# Mutating an antibody Fv against a molybdopterin synthase subunit

The target is the molybdopterin synthase sulfur carrier subunit from unclassified Candidatus Eisenbacteria.

Target sequence: MRITVLFFAQARERAGRPSLALELPDGSRVADARAAIARRYPALEALWPHLALAVDGVLVSGDATLHTDAELALLPPVSGG

Starting Fv, with its heavy chain (HC) and light chain (LC) each numbered sequentially: VH: QVQLVQSGAEVKKPGSSVKVSCKASGGDFRDYYLHWVRQAPGQGLEWIGRIVPMVGYTNYNQKFKGRATITADKSTSTAYMELSSLRSEDTAVYYCAREDVFKTFGLAYWGQGTLVTVSS VL: QIQLTQSPSSLSASVGDRVTITCSASSSVRGMYWYQQKPGKAPKAWIYYTSNLESGVPSRFSGSGSGTDYTLTISSLQPEDFATYYCQQGHIRGATFGGGTKVEIK

Predicted starting complex, target first:
């Protein structure tokens, strides 16, 4: 299955791109996508403990199941308002 | 602060098109989702579609697919919604609204609205 | 797509009354958003992700629910709460609004 990864703010800068089309096995979870992204983009390493993840705009945990054409957003913290 | 300023009211004939603009200020235009919502007189809110300005990706309400086109210009922080083949039932106030993905995921900021009147 | 049914479509109540507005989804959703709109004005974000109040929203407002059934409650209605309230679900791939509930002060 194919999903779209969206890199926001600091994640965009460290990944060097705003988005990525990612192929995963059918039935993959958010944790699986996270592992695949981490292998391809080592510059994200320091951000991972602080990243929020959303699928189709809903905050999710690593246990959440992905679907074909899901939009997985990587959301680093922003400075307090 | 985040602000959305829309273009002025328009009067259009049936069969024509309208293009409404929405200029955003505050924050990075690339880090927000932008939606278009309309409200016919005395009626409720109707979602038209959205754009991810960072990458130009769009999604549309199926009712408007083929008639609505949403675009964004990152250099001017401006989104546009064009609606073609206008009918009298397209008379409405058209809103742009910004989704704040870092806080609420709701439509946190709304433009002032643009009245589009379709009449003969 | 998911349809949202708000109930009632309108209501009239006295200052100080407890008011409850319901929003029922045609299938399970992960959360609900609420908007307040006064005549001639743009909607305002009011409650996000089911139960969280937007900044500046009075504490007499609350939201709750899960699955298909969600509510907005005003514990003690005030004159400034006269407005139409809309529920909303979805976002990136498709948003849906309820038909609205008009709240009038008796």

All structures and binding outcomes here are computed predictions, not measurements.

## 1. HC F102M + LC H91S

In silico, the affinity of the HC F102M + LC H91S variant declines relative to the starting design. CDR-H3 trades an aromatic ring for a flexible thioether, and CDR-L3 trades an imidazole for a small hydroxyl. Neither design docks reliably, so contacts cannot explain the decline, and neither mutation can be singled out.

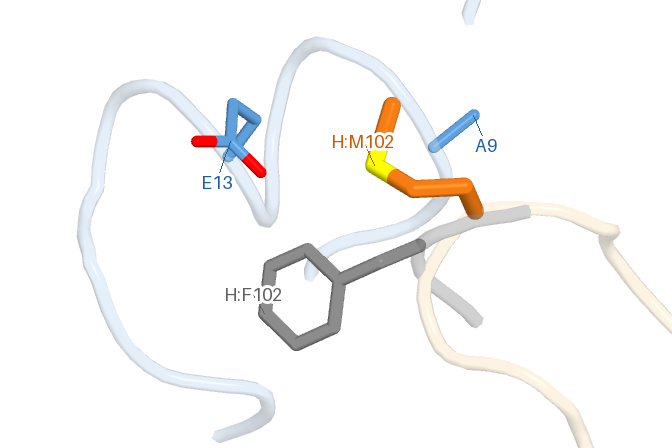
HC F102M near target A9 and E13, with the old binder overlaid on the new pose (old side chain gray, new orange, target residues blue). Throughout, dashed lines are the polar contacts of just the one model drawn; the text goes by what most predictions agree on, which may be fewer bonds.

## 2. HC R50T

The predicted effect of HC R50T is a reduction in binding. Threonine removes both length and positive charge from this CDR-H2 position. Either could matter, but both poses are too uncertain to identify a partner.

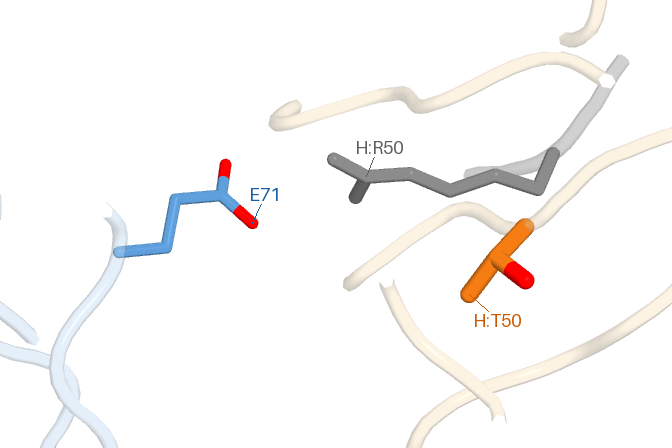
HC R50T beside target E71.

## 3. HC D31G

After HC D31G, the Fv is expected to bind more loosely. Glycine strips a carboxylate from CDR-H1 and frees the backbone, though again no dependable structure shows the cause. The starting design remains the current lead.

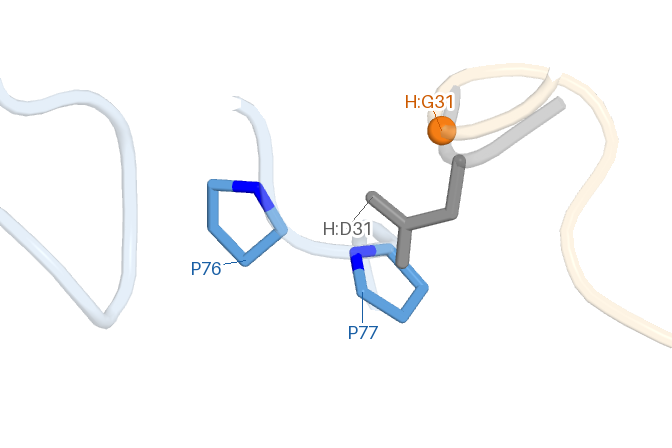
HC D31G near target P76 and P77, with the old binder overlaid on the new pose.

## 4. LC I92D

With LC I92D, the Fv is predicted to bind more tightly, and this variant becomes the current lead. The complex now has a well-defined pose. Curiously, the new CDR-L3 aspartate lies near target D56, a like charge, so its contact does not explain the gain. Removing the hydrophobic isoleucine may instead help the loop settle.

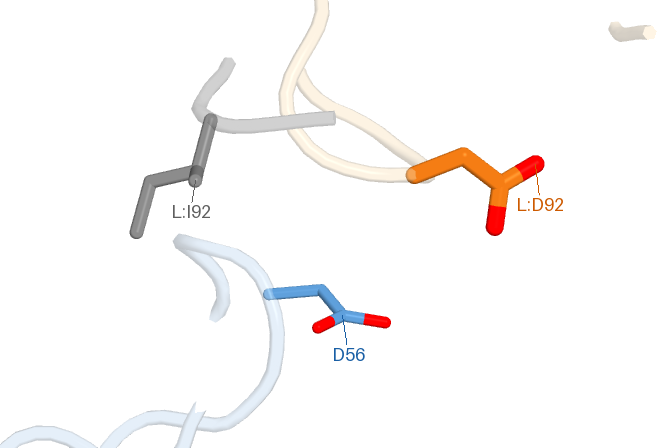
LC I92D near target D56, with the old binder overlaid on the new pose.

## 5. HC F105S

The computed affinity of HC F105S is on par with the current lead, which is kept. In CDR-H3, the phenylalanine rests against target A54, G57, L59 and L75. Serine gives up that packing but hydrogen-bonds to the backbone of target G57, which may offset the loss.

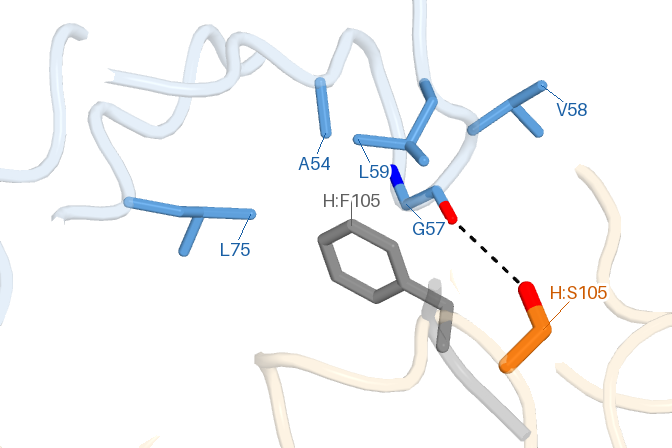
HC F105S among target A54, G57, V58, L59 and L75.

## 6. HC M54V

HC M54V reduces modelled binding. This CDR-H2 methionine nestles among target L6, F7, F8, R12 and P18, whereas the valine variant has no reliable pose. A short, branched side chain probably cannot span that largely nonpolar surface as flexible methionine does.

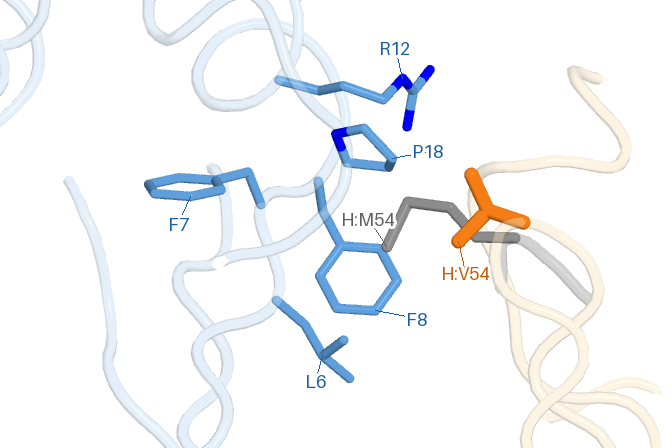
HC M54V among target L6, F7, F8, R12 and P18.

## 7. LC R93W

After LC R93W, binding is expected to be far looser. The CDR-L3 arginine lies against target D56 and E71, forms a salt bridge and a main-chain hydrogen bond with D56, and hydrogen-bonds to the backbone of target D69. With tryptophan the pose becomes uncertain, plausibly because a bulky neutral ring cannot complement this acidic patch.

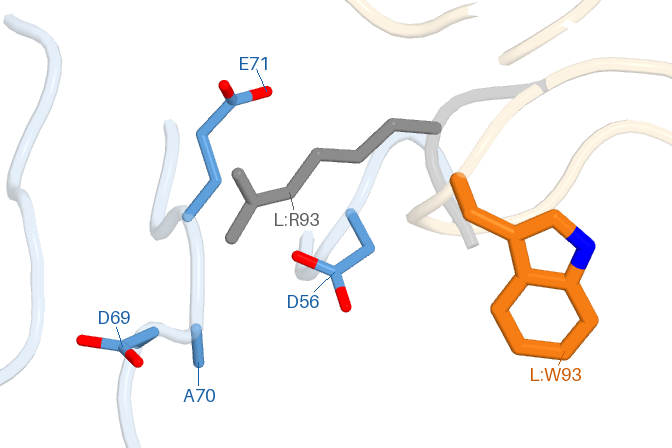
LC R93W overlaid on the earlier pose, near target D56, D69, A70 and E71.

## 8. HC D31E + LC R93G

With HC D31E + LC R93G, the Fv is predicted to bind much more loosely, and its placement is unclear. HC D31 normally contacts target A9, hydrogen-bonds to its backbone and forms a salt bridge with target R12. Glutamate keeps the charge but extends it, while glycine removes the LC R93 side chain from the acidic patch. Their separate costs are unknown.

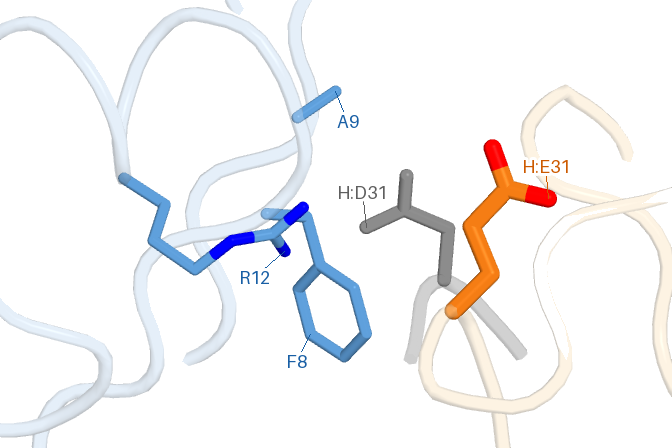
HC D31E overlaid on the earlier pose, near target F8, A9 and R12.

## 9. HC D31Y

In silico, affinity falls sharply with HC D31Y, and no trustworthy pose remains. Tyrosine cannot reproduce the aspartate's salt bridge to target R12, and it may be too large to sit against the backbone of target A9.

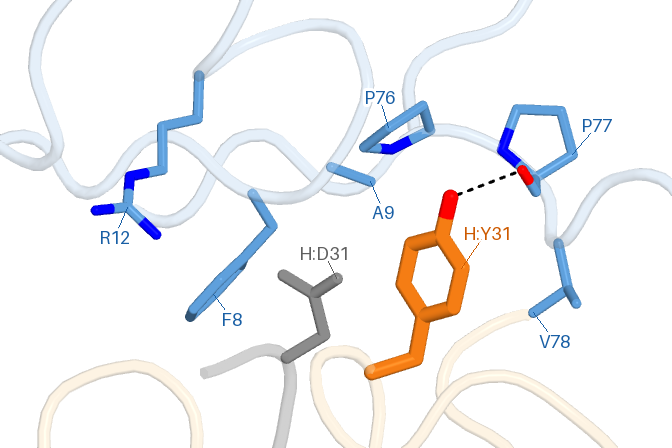
HC D31Y with target F8, A9, R12, P76, P77 and V78.

## 10. HC R30K

The modelled effect of HC R30K is a large reduction in binding, with the pose left unresolved. This CDR-H1 arginine leans on target R12 despite their like charges. Lysine is also positive, so shape is the likelier issue: flat guanidinium groups can stack on one another, which lysine's amine cannot imitate.

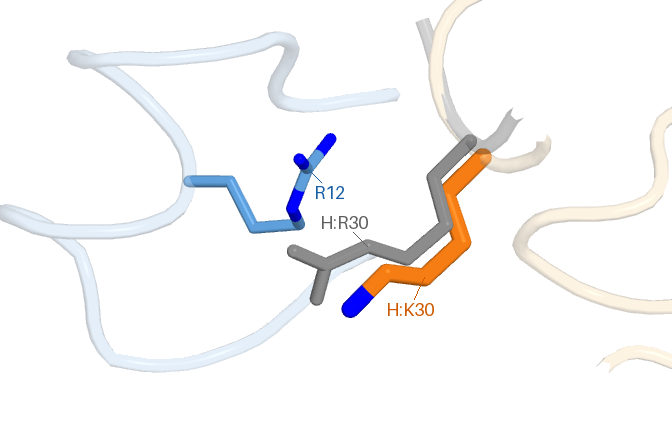
HC R30K beside target R12.

## 11. HC R50P

After HC R50P, the Fv is expected to bind far more weakly. In the current lead, this arginine forms a salt bridge with target E71; the variant cannot be placed reliably. Proline removes the charge and may distort the backbone. Since threonine also did worse here, the lost charge is probably part of the cost.

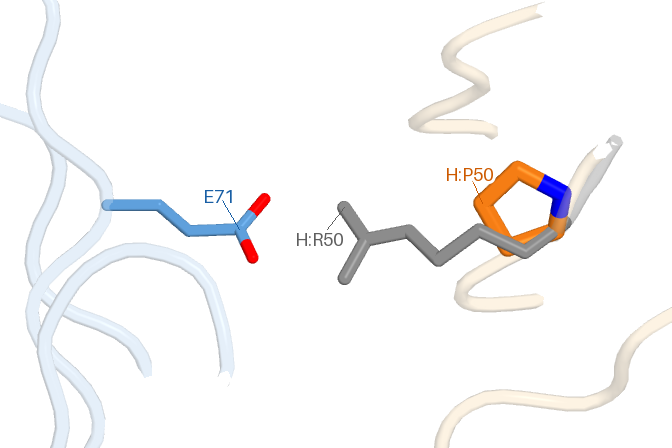
HC R50P overlaid on the earlier pose, near target E71.

## 12. LC R30M

With LC R30M, predicted binding is much looser and the docking becomes doubtful. The CDR-L1 arginine only grazes target V58, L59 and V60, so its contacts do not account for so large a drop. Its charge or an influence on loop shape might.

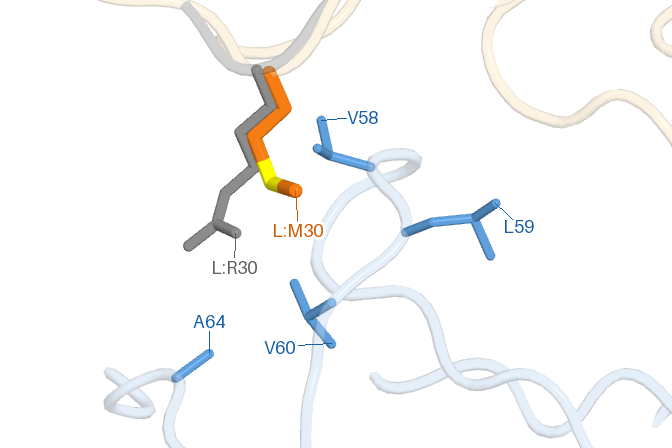
LC R30M overlaid on the earlier pose, near target V58, L59, V60 and A64.

## 13. HC Y32F + HC Y57R

Computed affinity improves with HC Y32F + HC Y57R, and both mutations join the current lead. In CDR-H1, HC position 32 just brushes target F8 with either ring. In CDR-H2, tyrosine's packing against target L6 gives way to an arginine that contacts and hydrogen-bonds to target T4 and forms a salt bridge with target E71.

Elsewhere, LC R93 gains a salt bridge to target E71, and HC F102 loses its contact with target L75. Better charge pairing is a plausible explanation, but neither mutation is tested alone.

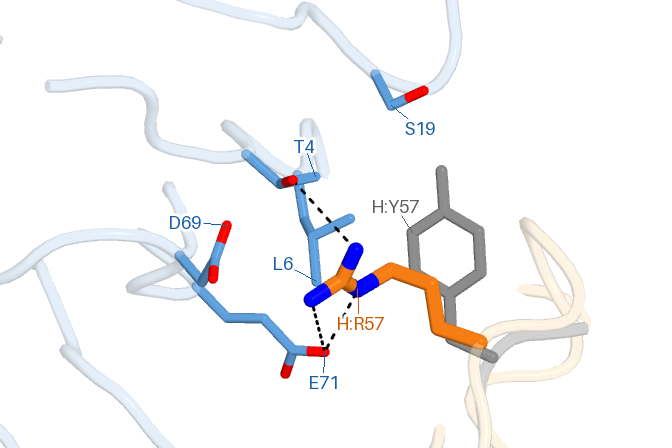
HC Y57R among target T4, L6, S19, D69 and E71.

## 14. HC R30P + LC R93Y

HC R30P + LC R93Y greatly reduces predicted binding and leaves no clear pose. Proline replaces the arginine resting on target R12, while tyrosine cannot keep the salt bridges from LC R93 to target D56 and E71. Both positions are sensitive to single mutations, so either change could be responsible.

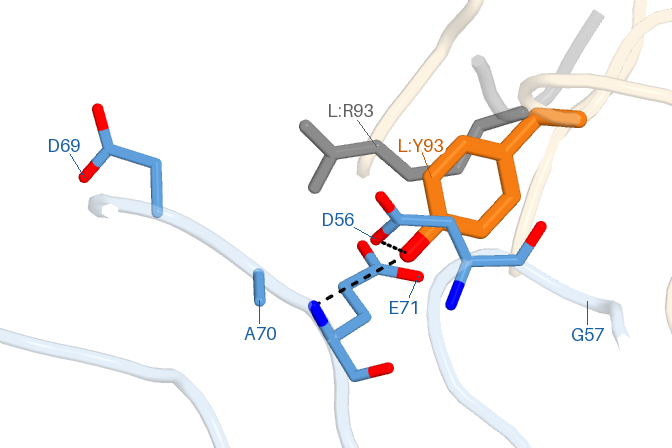
LC R93Y near target D56, G57, D69, A70 and E71.

## 15. HC D31V

After HC D31V, binding is expected to be far weaker, and the pose is again uncertain. The aspartate touches target F8 and A9, bonds to the A9 backbone and pairs with target R12. Valine is similar in size but nonpolar. Together with the glycine and tyrosine results, this suggests that the carboxylate itself matters.

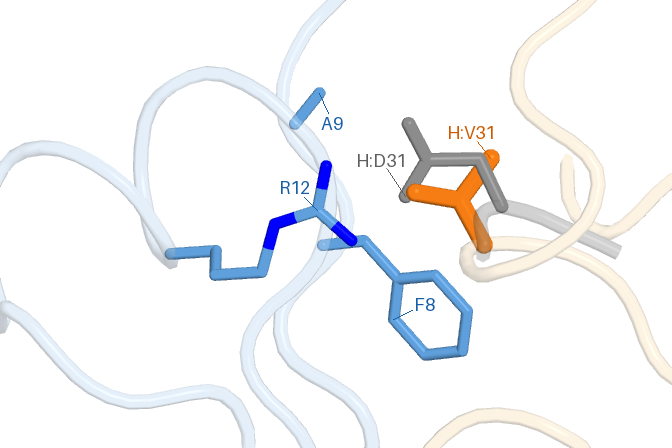
HC D31V beside target F8, A9 and R12.

## 16. HC E99R

With HC E99R, the Fv is predicted to bind far more tightly, making this variant the current lead. The CDR-H3 glutamate has no persistent target contact, and the arginine only skims target G57. LC R30 now packs against target V60, while HC M54 loses contact with target L6, HC F102 loses target F8, and HC R57 loses its hydrogen bond to target T4.

These shifts hardly explain the size of the gain. Reversing the charge may suit a surface that carries target D56 and E71.

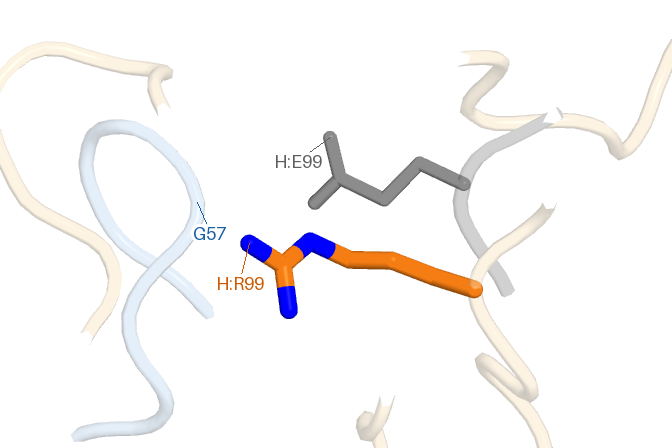
HC E99R near target G57.

## 17. LC G90F

In silico, LC G90F improves affinity over the current lead and is kept. The CDR-L3 glycine lightly touches target V58, and phenylalanine makes only glancing contact with target G57 and V58. Meanwhile, HC R99 gains a hydrogen bond to the backbone of target G57, and HC D31 stops packing against target F8. The ring may act indirectly, by helping to position CDR-H3.

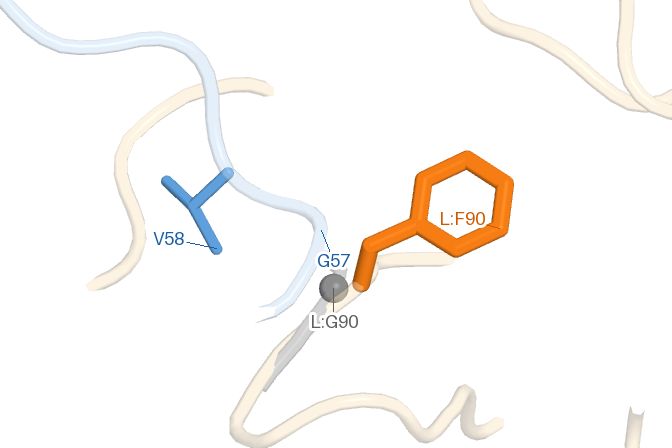
LC G90F near target G57 and V58.

## The final design

The best design carries HC Y32F + HC Y57R + HC E99R + LC G90F + LC I92D. Its predicted binding is far better than that of the start, and its interface is modelled with confidence.

Final sequence: VH: QVQLVQSGAEVKKPGSSVKVSCKASGGDFRDFYLHWVRQAPGQGLEWIGRIVPMVGRTNYNQKFKGRATITADKSTSTAYMELSSLRSEDTAVYYCARRDVFKTFGLAYWGQGTLVTVSS VL: QIQLTQSPSSLSASVGDRVTITCSASSSVRGMYWYQQKPGKAPKAWIYYTSNLESGVPSRFSGSGSGTDYTLTISSLQPEDFATYYCQQFHDRGATFGGGTKVEIK

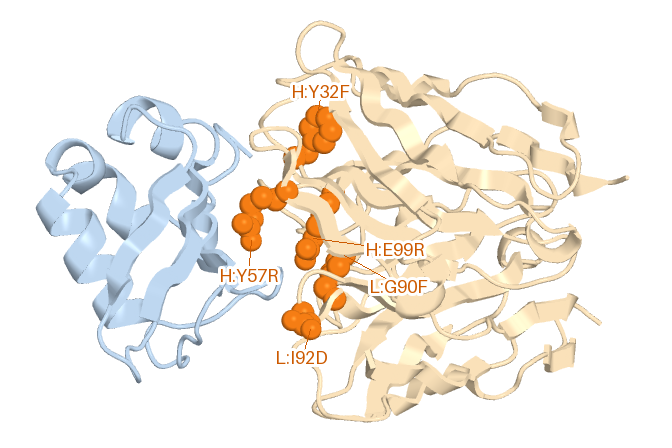
The final complex, with the target pale blue, the binder pale orange and side chains that differ from the start as orange spheres.

## What this target wants from a binder

The predictions favor arginines facing the target's acidic residues: HC R50 and HC R57 at target E71, and LC R93 at target D56 and the D69 backbone. They also strongly prefer arginine to glutamate at HC 99, beside target G57. Around target R12, they favor aspartate at HC 31 and arginine at HC 30, with the untested HC D28 adding a salt bridge.

Nonpolar side chains cover much of the remaining site. HC M54 spreads over target F7, F8 and P18, supported by HC Y33, V52 and V55, while HC V101, F102 and F105 reach a surface that includes target L59, L75 and V78. Serine is tolerated at HC 105. LC R30, F90 and D92 are also favored, although their direct contacts do little to explain why.

The predictions argue against removing the charge at HC 31, HC 50, LC 30 or LC 93, and against shortening HC M54 to valine. Even a swap as conservative as HC R30K is best avoided.